# Nanobody variants against an AMIN-like domain-containing protein

The target, an AMIN-like domain-containing protein from Corynebacterium: MFVPGVLTVAALLTACGTGAEVAEPSIATASPERVAATKTQAASPSASALSAAAAPSNPAAPSTFAPPEGAPELTLEDVRVGSHEAYDRVVFEFSGNGLPGYRIQYSEQALQQASGHELAVAGNAILEVLVEGTPMDRLPSNPELVPAGPYQLATGNIAGITNGGTFENQSQFFIGLDQQRPFEVTVMDSPTRLVIDVHR

The starting nanobody and first template, numbered sequentially along its chain: DVQLVESGGGLVQAGGSLGLSCAASGTISSDGFVGWYRQAPGKQREMVATSLSGGYTYYADSAKGRFTISRDNAKNTVYLQMNSLKPEDTAVYYCNYLEKSYDGPRPEYWGQGTQVTVSS

Folding the sequences together gives this model.
Amino acid sequence: MFVPGVLTVAALLTACGTGAEVAEPSIATASPERVAATKTQAASPSASALSAAAAPSNPAAPSTFAPPEGAPELTLEDVRVGSHEAYDRVVFEFSGNGLPGYRIQYSEQALQQASGHELAVAGNAILEVLVEGTPMDRLPSNPELVPAGPYQLATGNIAGITNGGTFENQSQFFIGLDQQRPFEVTVMDSPTRLVIDVHR
Amino acid sequence: DVQLVESGGGLVQAGGSLGLSCAASGTISSDGFVGWYRQAPGKQREMVATSLSGGYTYYADSAKGRFTISRDNAKNTVYLQMNSLKPEDTAVYYCNYLEKSYDGPRPEYWGQGTQVTVSS
């Protein structure tokens, strides 16, 4: 592999659609790129397990999508990272009403949604986080969260988080990772939080 | 509370195969993560294979095409079939269960590990 950091960043051609891999709950416009075979159909191997089908191709981490609920009007209050034994966690914490919508997937470039400009993201893989339900007139109350660009947050395999800014009703973030990793998204309440757990 | 116990490790020649099992003392839910990790002497523990909710599986590049993770929910058991073993696969292999949580940190469960040694 050339440089995993893909720092090879060739031309910017690619913007379209997204980083290389997208799963079926995919981007509205680009067809999902099945990076690997479909959902595994591998039979459960027994202890001797030699009758199992050939190991499936390793799929890209799934693209995760959920629509907003309750017509959210959310204000970003905090962004946190934490390390655990088997996963690293990113938390986006909100105040306001409703539940955020989101689309979360790996991308090859961190292109700012509003301007198309490329932003710097630490690490060798970029996980794009689009949050729906954050009106532009509800910018974060913490002024350190408002400017586009890197937050100073890193832990474990999370190399950094870059704010892509808020446009219309969406806020864009990029999580830089050492490599593409499986992840899971959970919305928690009290307070409302969009939680991304990145498997180690 | 879930306890995980690995078995199936041992000594094998390069090119051979081994099947690992991980028995859980409690229910492993289908929406939790299960995985196999390994740690060679002097190295950090690394993921080998993970089974996610929805039936998706992930493998480290070093394991792709050779290893297969599966689970049997009726038996609360997770498996790792390892084929075409190489000396660099020598490590202690750990089973992991990462329970889904809706209100805080995920409960994490690890086995004690089973040694796999691949002779050249």
């Amino acid at each position: 592999m050339f440089v995993p950091g893909v720092l090879t960043v060739a031309a910017l051609l690619t913007a379209c659609g997204t980083g290389a891999e997208v799963a079926e709950p995919s981007i509205a416009t680009a067809s999902p790129e099945r990076v690997a075979a479909t959902k595994t159909q591998a039979a459960s191997p027994s202890a001797s397990a030699l009758s199992a089908a050939a190991a499936p191709s390793n799929p890209a981490a799934p693209s995760t999508f959920a629509p907003p609920e309750g017509a959210p009007e959310l204000t970003l209050e905090d962004v946190r990272v934490g390390s655990h034994e088997a996963y690293d966690r990113v938390v986006f914490e909100f105040s306001g009403n409703g539940l955020p919508g989101y689309r979360i997937q790996y991308s090859e470039q961190a292109l700012q949604q509003a301007s198309g400009h490329e932003l710097a993201v630490a690490g060798n893989a970029i996980l794009e986080v689009l949050v729906e339900g954050t009106p532009m007139d509800r910018l974060p109350s913490n002024p350190e969260l408002v400017p586009a660009g890197p937050y100073q947050l890193a832990t474990g395999n999370i190399a950094g988080i870059t704010n892509g800014g808020t446009f219309e009703n969406q806020s864009q973030f990029f999580i830089g990772l050492d490599q593409q990793r499986p992840f899971e998204v959970t919305v928690m309440d009290s307070p409302t939080r969009l939680v991304i757990d990145v498997h180690r | 509370d879930v306890q995980l116990v690995e078995s199936g490790g041992g000594l094998v020649q390069a090119g051979g195969s081994l099947g690992l099992s991980c028995a859980a003392s409690g229910t492993i839910s289908s929406d939790g993560f299960v995985g196999w990790y390994r740690q060679a002497p002097g190295k950090q523990r690394e993921m080998v294979a993970t089974s996610l909710s929805g039936g998706y599986t992930y493998y480290a590049d070093s394991a792709k095409g050779r290893f297969t993770i599966s689970r049997d929910n009726a038996k609360n058991t997770v498996y790792l079939q390892m084929n075409s073993l190489k000396p660099e696969d020598t490590a202690v292999y750990y089973c992991n269960y990462l329970e889904k949580s809706y209100d805080g940190p995920r409960p994490e469960y690890w086995g004690q590990g089973t040694q796999v040694t691949v002779s050249s």

All structures and effects on binding described here come from computational prediction, not laboratory measurement.

## Tyr59 to Gln

Scoring the Gln59 variant gives a predicted verdict: beneficial. In CDR2, tyrosine packs against target Pro56 and hydrogen-bonds to the backbone of target Asn58 or through its own. Glutamine makes no steady contact and the pose shifts, so the contacts leave the gain unexplained. This variant becomes the template.

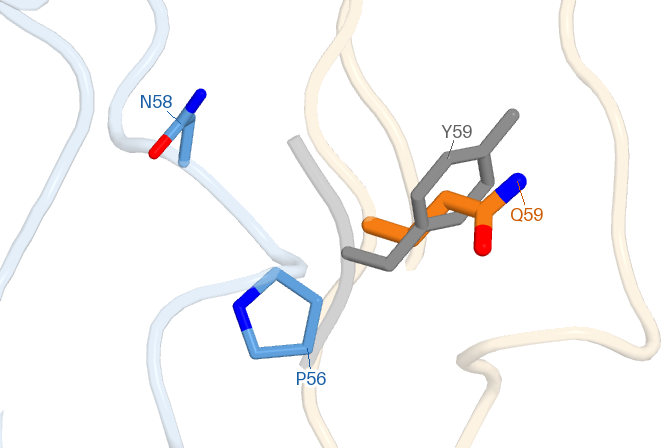
Tyr59 to Gln near target Pro56 and Asn58, with the old side chain gray, the new one orange and target residues blue. Each close-up shows one of several predicted models, with close polar atoms joined by dashes; only those that persist from model to model count as bonds in the text.

## Phe33 to Val

With Val33, the binder is predicted to hold tighter than the template. This CDR1 swap keeps contact with target Glu184 and His199 but gives up Phe183. The pose shifts: binder Lys100 loses its salt bridge to target Glu184, while binder Asp103 gains one to target Arg193. Less bulk may let the nanobody settle better. Valine is kept.

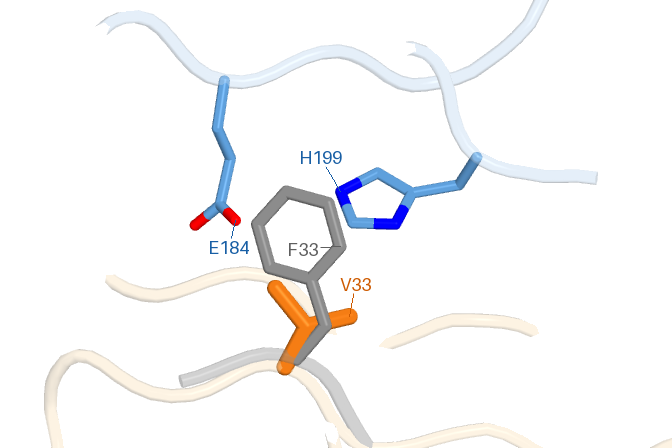
Phe33 to Val near target Glu184 and His199, with the old binder laid onto the new pose.

## Leu52 to Phe and Tyr102 to Trp

Looking at Phe52 with Trp102, the predicted binding verdict is favorable. In a shifted pose, the CDR2 phenylalanine retains leucine's contacts with target Pro182, Glu184 and His199 and adds Pro62. In CDR3, tryptophan rests on target Thr186, as tyrosine did. Larger side chains may cover more surface, though neither swap can be credited alone. Both enter the template.

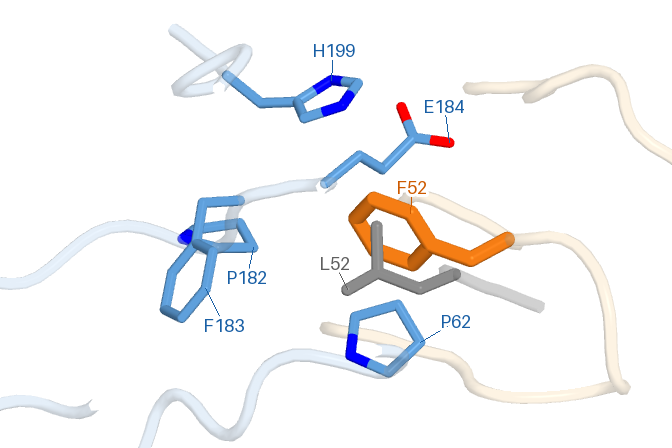
Leu52 to Phe amid target Pro62, Pro182, Glu184 and His199.

## Arg106 to Tyr

The Tyr106 variant scores as strongly detrimental in the prediction. The CDR3 arginine forms salt bridges with target Glu184 and Asp197, and meets target Tyr87 through packing and a backbone hydrogen bond. With tyrosine, no reliable pose emerges, plausibly because a neutral ring cannot pair with those acids. Arginine stays.

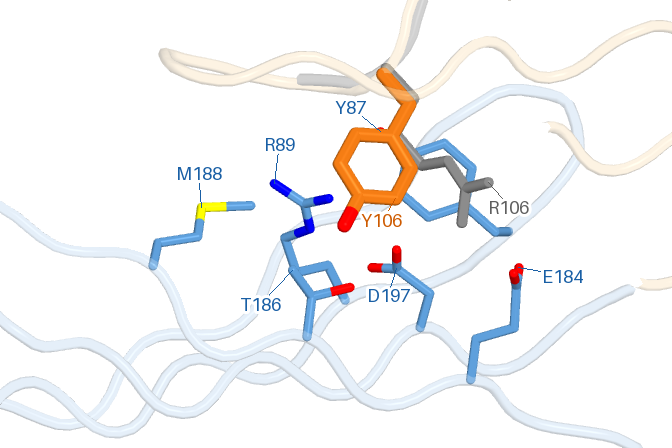
Arg106 to Tyr, laid onto the earlier pose, near target Tyr87, Glu184 and Asp197.

## Val33 to Ala, Phe52 to Leu and Tyr58 to Phe

With Ala33, Leu52 and Phe58, the binder is expected to be tighter than the template. As the pose shifts, alanine only grazes target Glu184 and His199. Leucine packs on both but gives up target Pro62 and Pro182. In CDR2, Phe58 keeps target Pro59 and Pro182 and adds Ala60, a nonpolar patch that may suit a ring without a hydroxyl. The swaps' individual contributions are unknown, and all three carry forward.

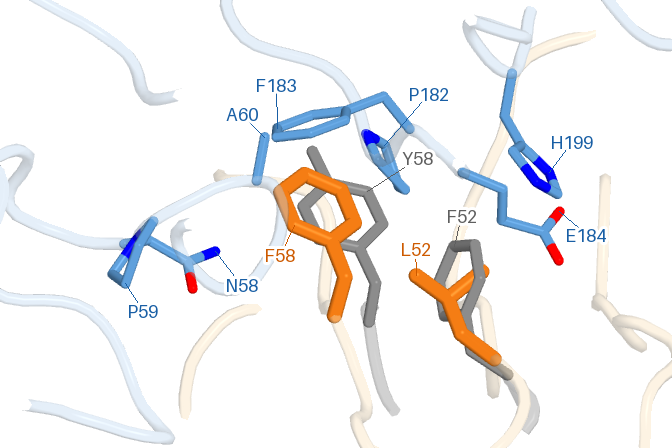
Phe52 to Leu and Tyr58 to Phe beside target Pro59, Ala60, Pro182, Glu184 and His199.

## Arg106 to Pro

For Pro106, the predicted binding verdict is strongly unfavorable, and the nanobody cannot be placed with confidence. Proline lacks a backbone NH and constrains the loop. Like tyrosine, it also removes the charge that pairs with target Glu184 and Asp197, the likeliest shared cause. The template keeps arginine.

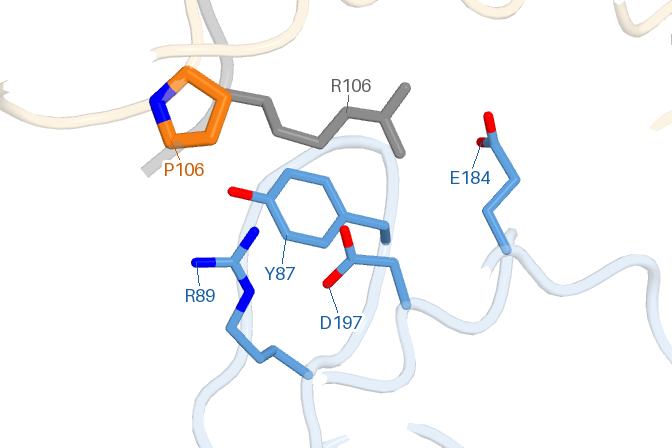
Arg106 to Pro, laid onto the earlier pose, near target Tyr87, Glu184 and Asp197.

## Tyr56 to Arg, Phe58 to Asp and Asp103 to Thr

Scored together, Arg56, Asp58 and Thr103 are predicted to be highly detrimental. No dependable pose results. Charges replace two CDR2 rings that cover the target's nonpolar Pro59 to Pro62 stretch and Pro182, while CDR3 loses the acid that pairs with target Arg193. Any of these could be responsible, and none is kept.

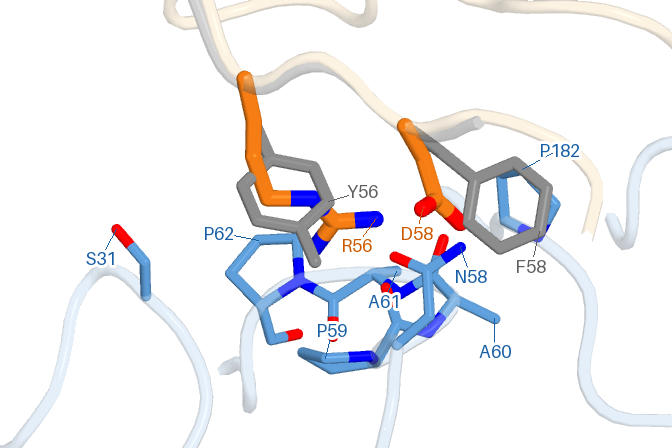
Tyr56 to Arg and Phe58 to Asp, laid onto the earlier pose, near target Pro59 to Pro62 and Pro182.

## Leu52 to Ala

With Ala52, the binder is predicted to be far looser than the template. Alanine still touches target Glu184 but no longer reaches His199. Binder Ser53 gains hydrogen bonds to target Glu184, yet binder Met47 and Lys100 lose their packing on target Pro182 and Thr186, respectively. This position seems to need nonpolar bulk, so leucine remains.

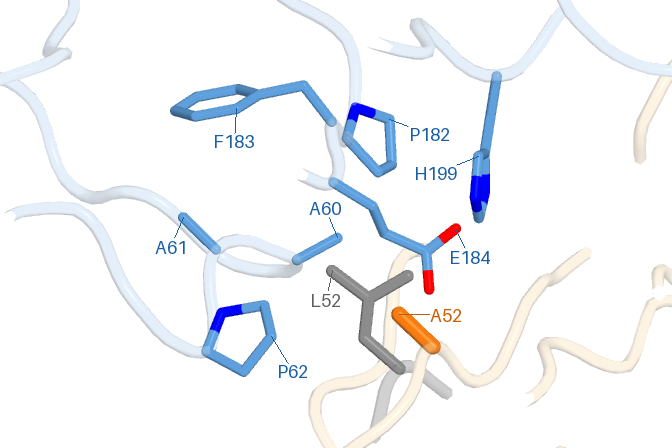
Leu52 to Ala near target Pro182, Glu184 and His199.

## Tyr56 to Phe

Looking at Phe56, the computed binding verdict is neutral. Either ring lies against target Ala61 and Pro62, suggesting that the hydroxyl contributes little. The template retains tyrosine.

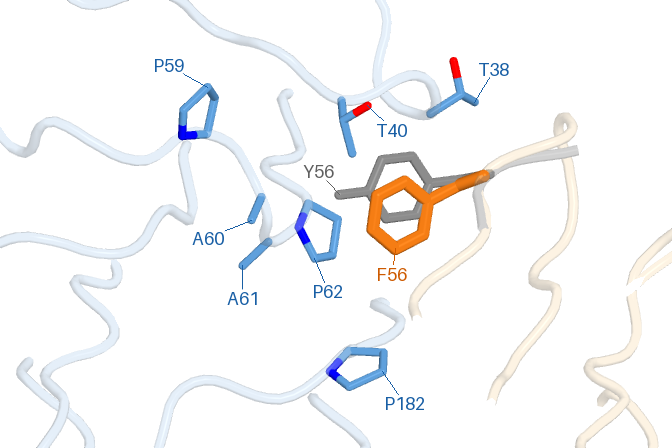
Tyr56 to Phe beside target Ala61 and Pro62.

## Asn96 to Asp and Leu98 to Met

The Asp96 and Met98 variant receives a predicted verdict of strongly detrimental. In CDR3, position 96 loses its faint contact with target Ala86, and position 98 trades target Ala86 for His199 while keeping Tyr87. The pose shifts, and binder Lys100 and Trp102 leave target Thr186. New hydrogen bonds from binder Ser101 to target Arg89 and Asp197 apparently fail to compensate. Both swaps are dropped, their separate effects unresolved.

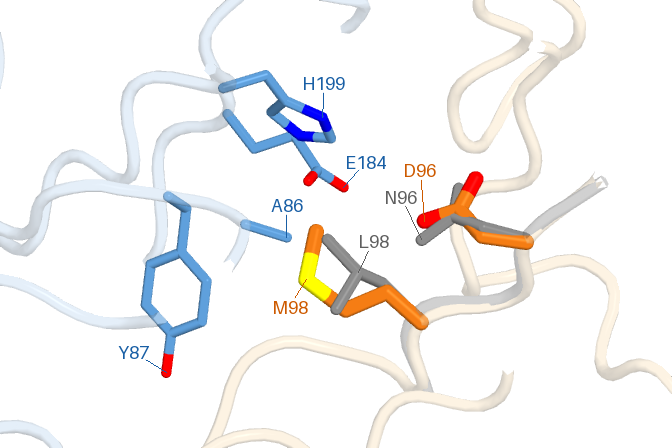
Asn96 to Asp and Leu98 to Met near target Ala86, Tyr87 and His199, with the old binder laid onto the new pose.

## Leu52 to Asn and Asp103 to Ser

Carrying Asn52 and Ser103, the binder is expected to be much looser than the template. Its placement becomes uncertain. A polar amide replaces the leucine that packs on target Glu184 and His199, and serine cannot form a salt bridge with target Arg193. Either loss could matter, and the template is unchanged.

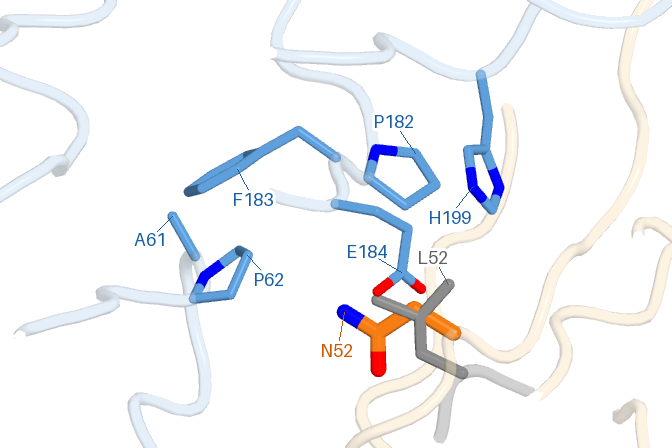
Leu52 to Asn near target Pro182, Glu184 and His199.

## Asp31 to Thr

For Thr31, the predicted binding verdict is neutral. Both residues merely brush target Glu184, so this CDR1 position appears peripheral. Binder Phe58 loses contact with target Pro59 at no evident cost. Aspartate stays.

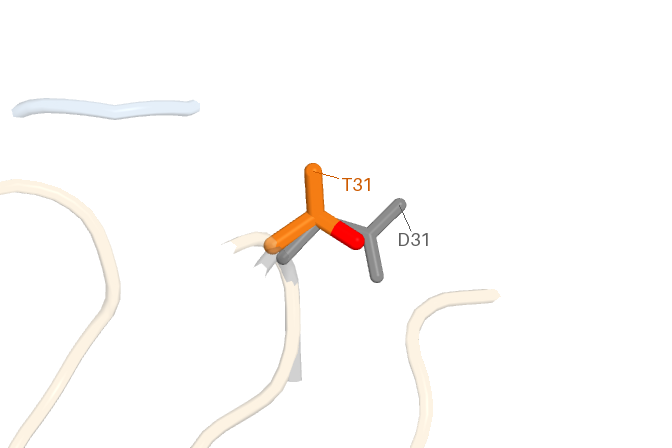
Asp31 to Thr, with no target residue close enough to be drawn.

## Phe58 to Trp and Gln59 to Tyr

Scoring Trp58 with Tyr59 gives a predicted verdict: inconsequential. Tryptophan keeps target Pro182 and exchanges Pro59 and Ala60 for Asn58. The restored tyrosine, like glutamine, has no lasting contact. A larger ring seems tolerated at 58, although the swaps could offset each other. Neither is adopted.

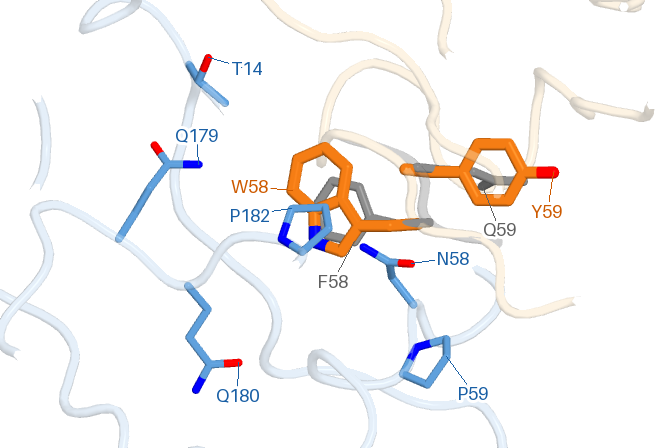
Phe58 to Trp and Gln59 to Tyr near target Asn58, Pro59 and Pro182, with the old binder laid onto the new pose.

## Trp102 to His and Gly104 to Ser

With His102 and Ser104, the binder is predicted to be looser than the template. The backbone hydrogen bond to target Arg89 passes from binder position 104 to 102. Binder Ser101 gains hydrogen bonds to target Arg89 and Asp197, but binder positions 100 and 102 both lose target Thr186. This resembles the Asp96 and Met98 variant, again suggesting a poor trade. Both swaps are set aside.

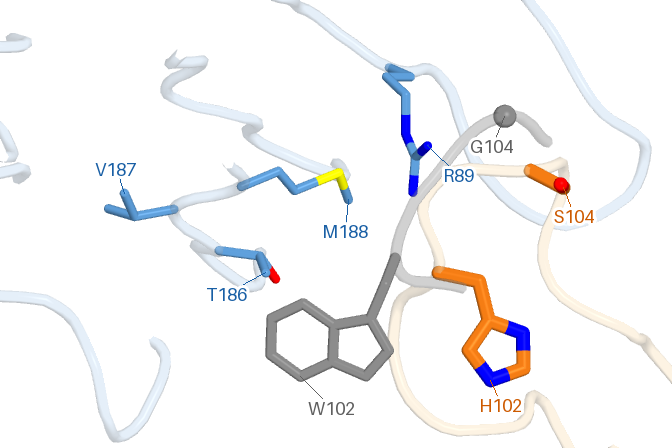
Trp102 to His and Gly104 to Ser near target Arg89 and Thr186.

## Ala33 to His

Looking at His33, the predicted binding verdict is strongly unfavorable. Alanine sits lightly against target Glu184 and His199, whereas histidine yields no trustworthy pose. Crowding would fit the earlier gain from valine, but phenylalanine did dock in the earlier templates, so polarity may also matter. Alanine is retained.

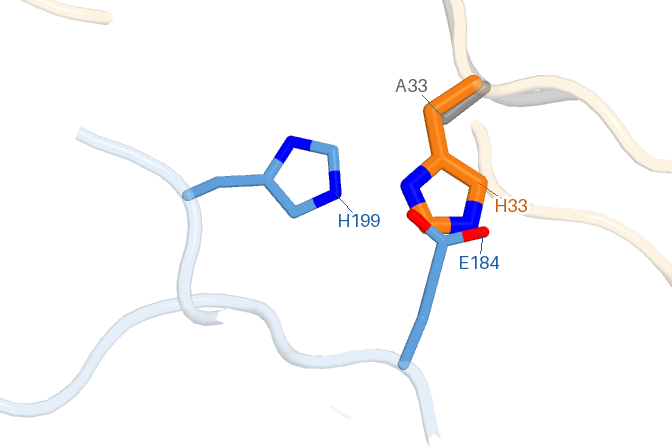
Ala33 to His, laid onto the earlier pose, near target Glu184 and His199.

## What the target wants from a binder

The best design differs from the start by Ala33, Phe58, Gln59 and Trp102. It has a confidently modelled interface and is predicted to bind far better.

Its sequence: DVQLVESGGGLVQAGGSLGLSCAASGTISSDGAVGWYRQAPGKQREMVATSLSGGYTFQADSAKGRFTISRDNAKNTVYLQMNSLKPEDTAVYYCNYLEKSWDGPRPEYWGQGTQVTVSS

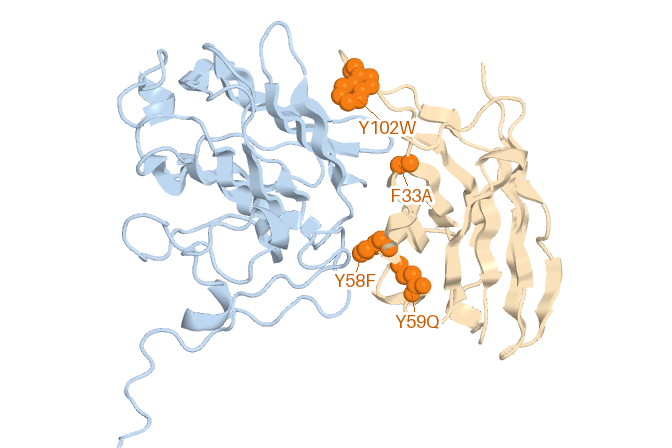
The final complex, with the target pale blue, the binder pale orange and side chains that differ from the start as orange spheres.

The predictions favor a CDR3 that complements the target's charges, above all Arg106 against target Glu184 and Asp197. Binder Asp103 pairs with target Arg193, though it is never changed alone. Binder Leu98 packs on target Ala86 and Tyr87, Lys100 and Trp102 cover target Thr186, and Gly104 hydrogen-bonds to target Arg89. Binder Arg45, Glu108 and Trp110 meet target Glu85, but remain untested.

Elsewhere, the predictions favor aromatic rings at binder positions 56 and 58 over the target's proline-rich loop, leucine or phenylalanine at 52 against target Glu184 and His199, and a small nonpolar residue at 33. They argue against removing the charge at 106, trimming 52 to alanine or placing histidine at 33. Less certainly, because those swaps come in groups, they discourage charges at 56 and 58 and changes that pull CDR3 off target Thr186.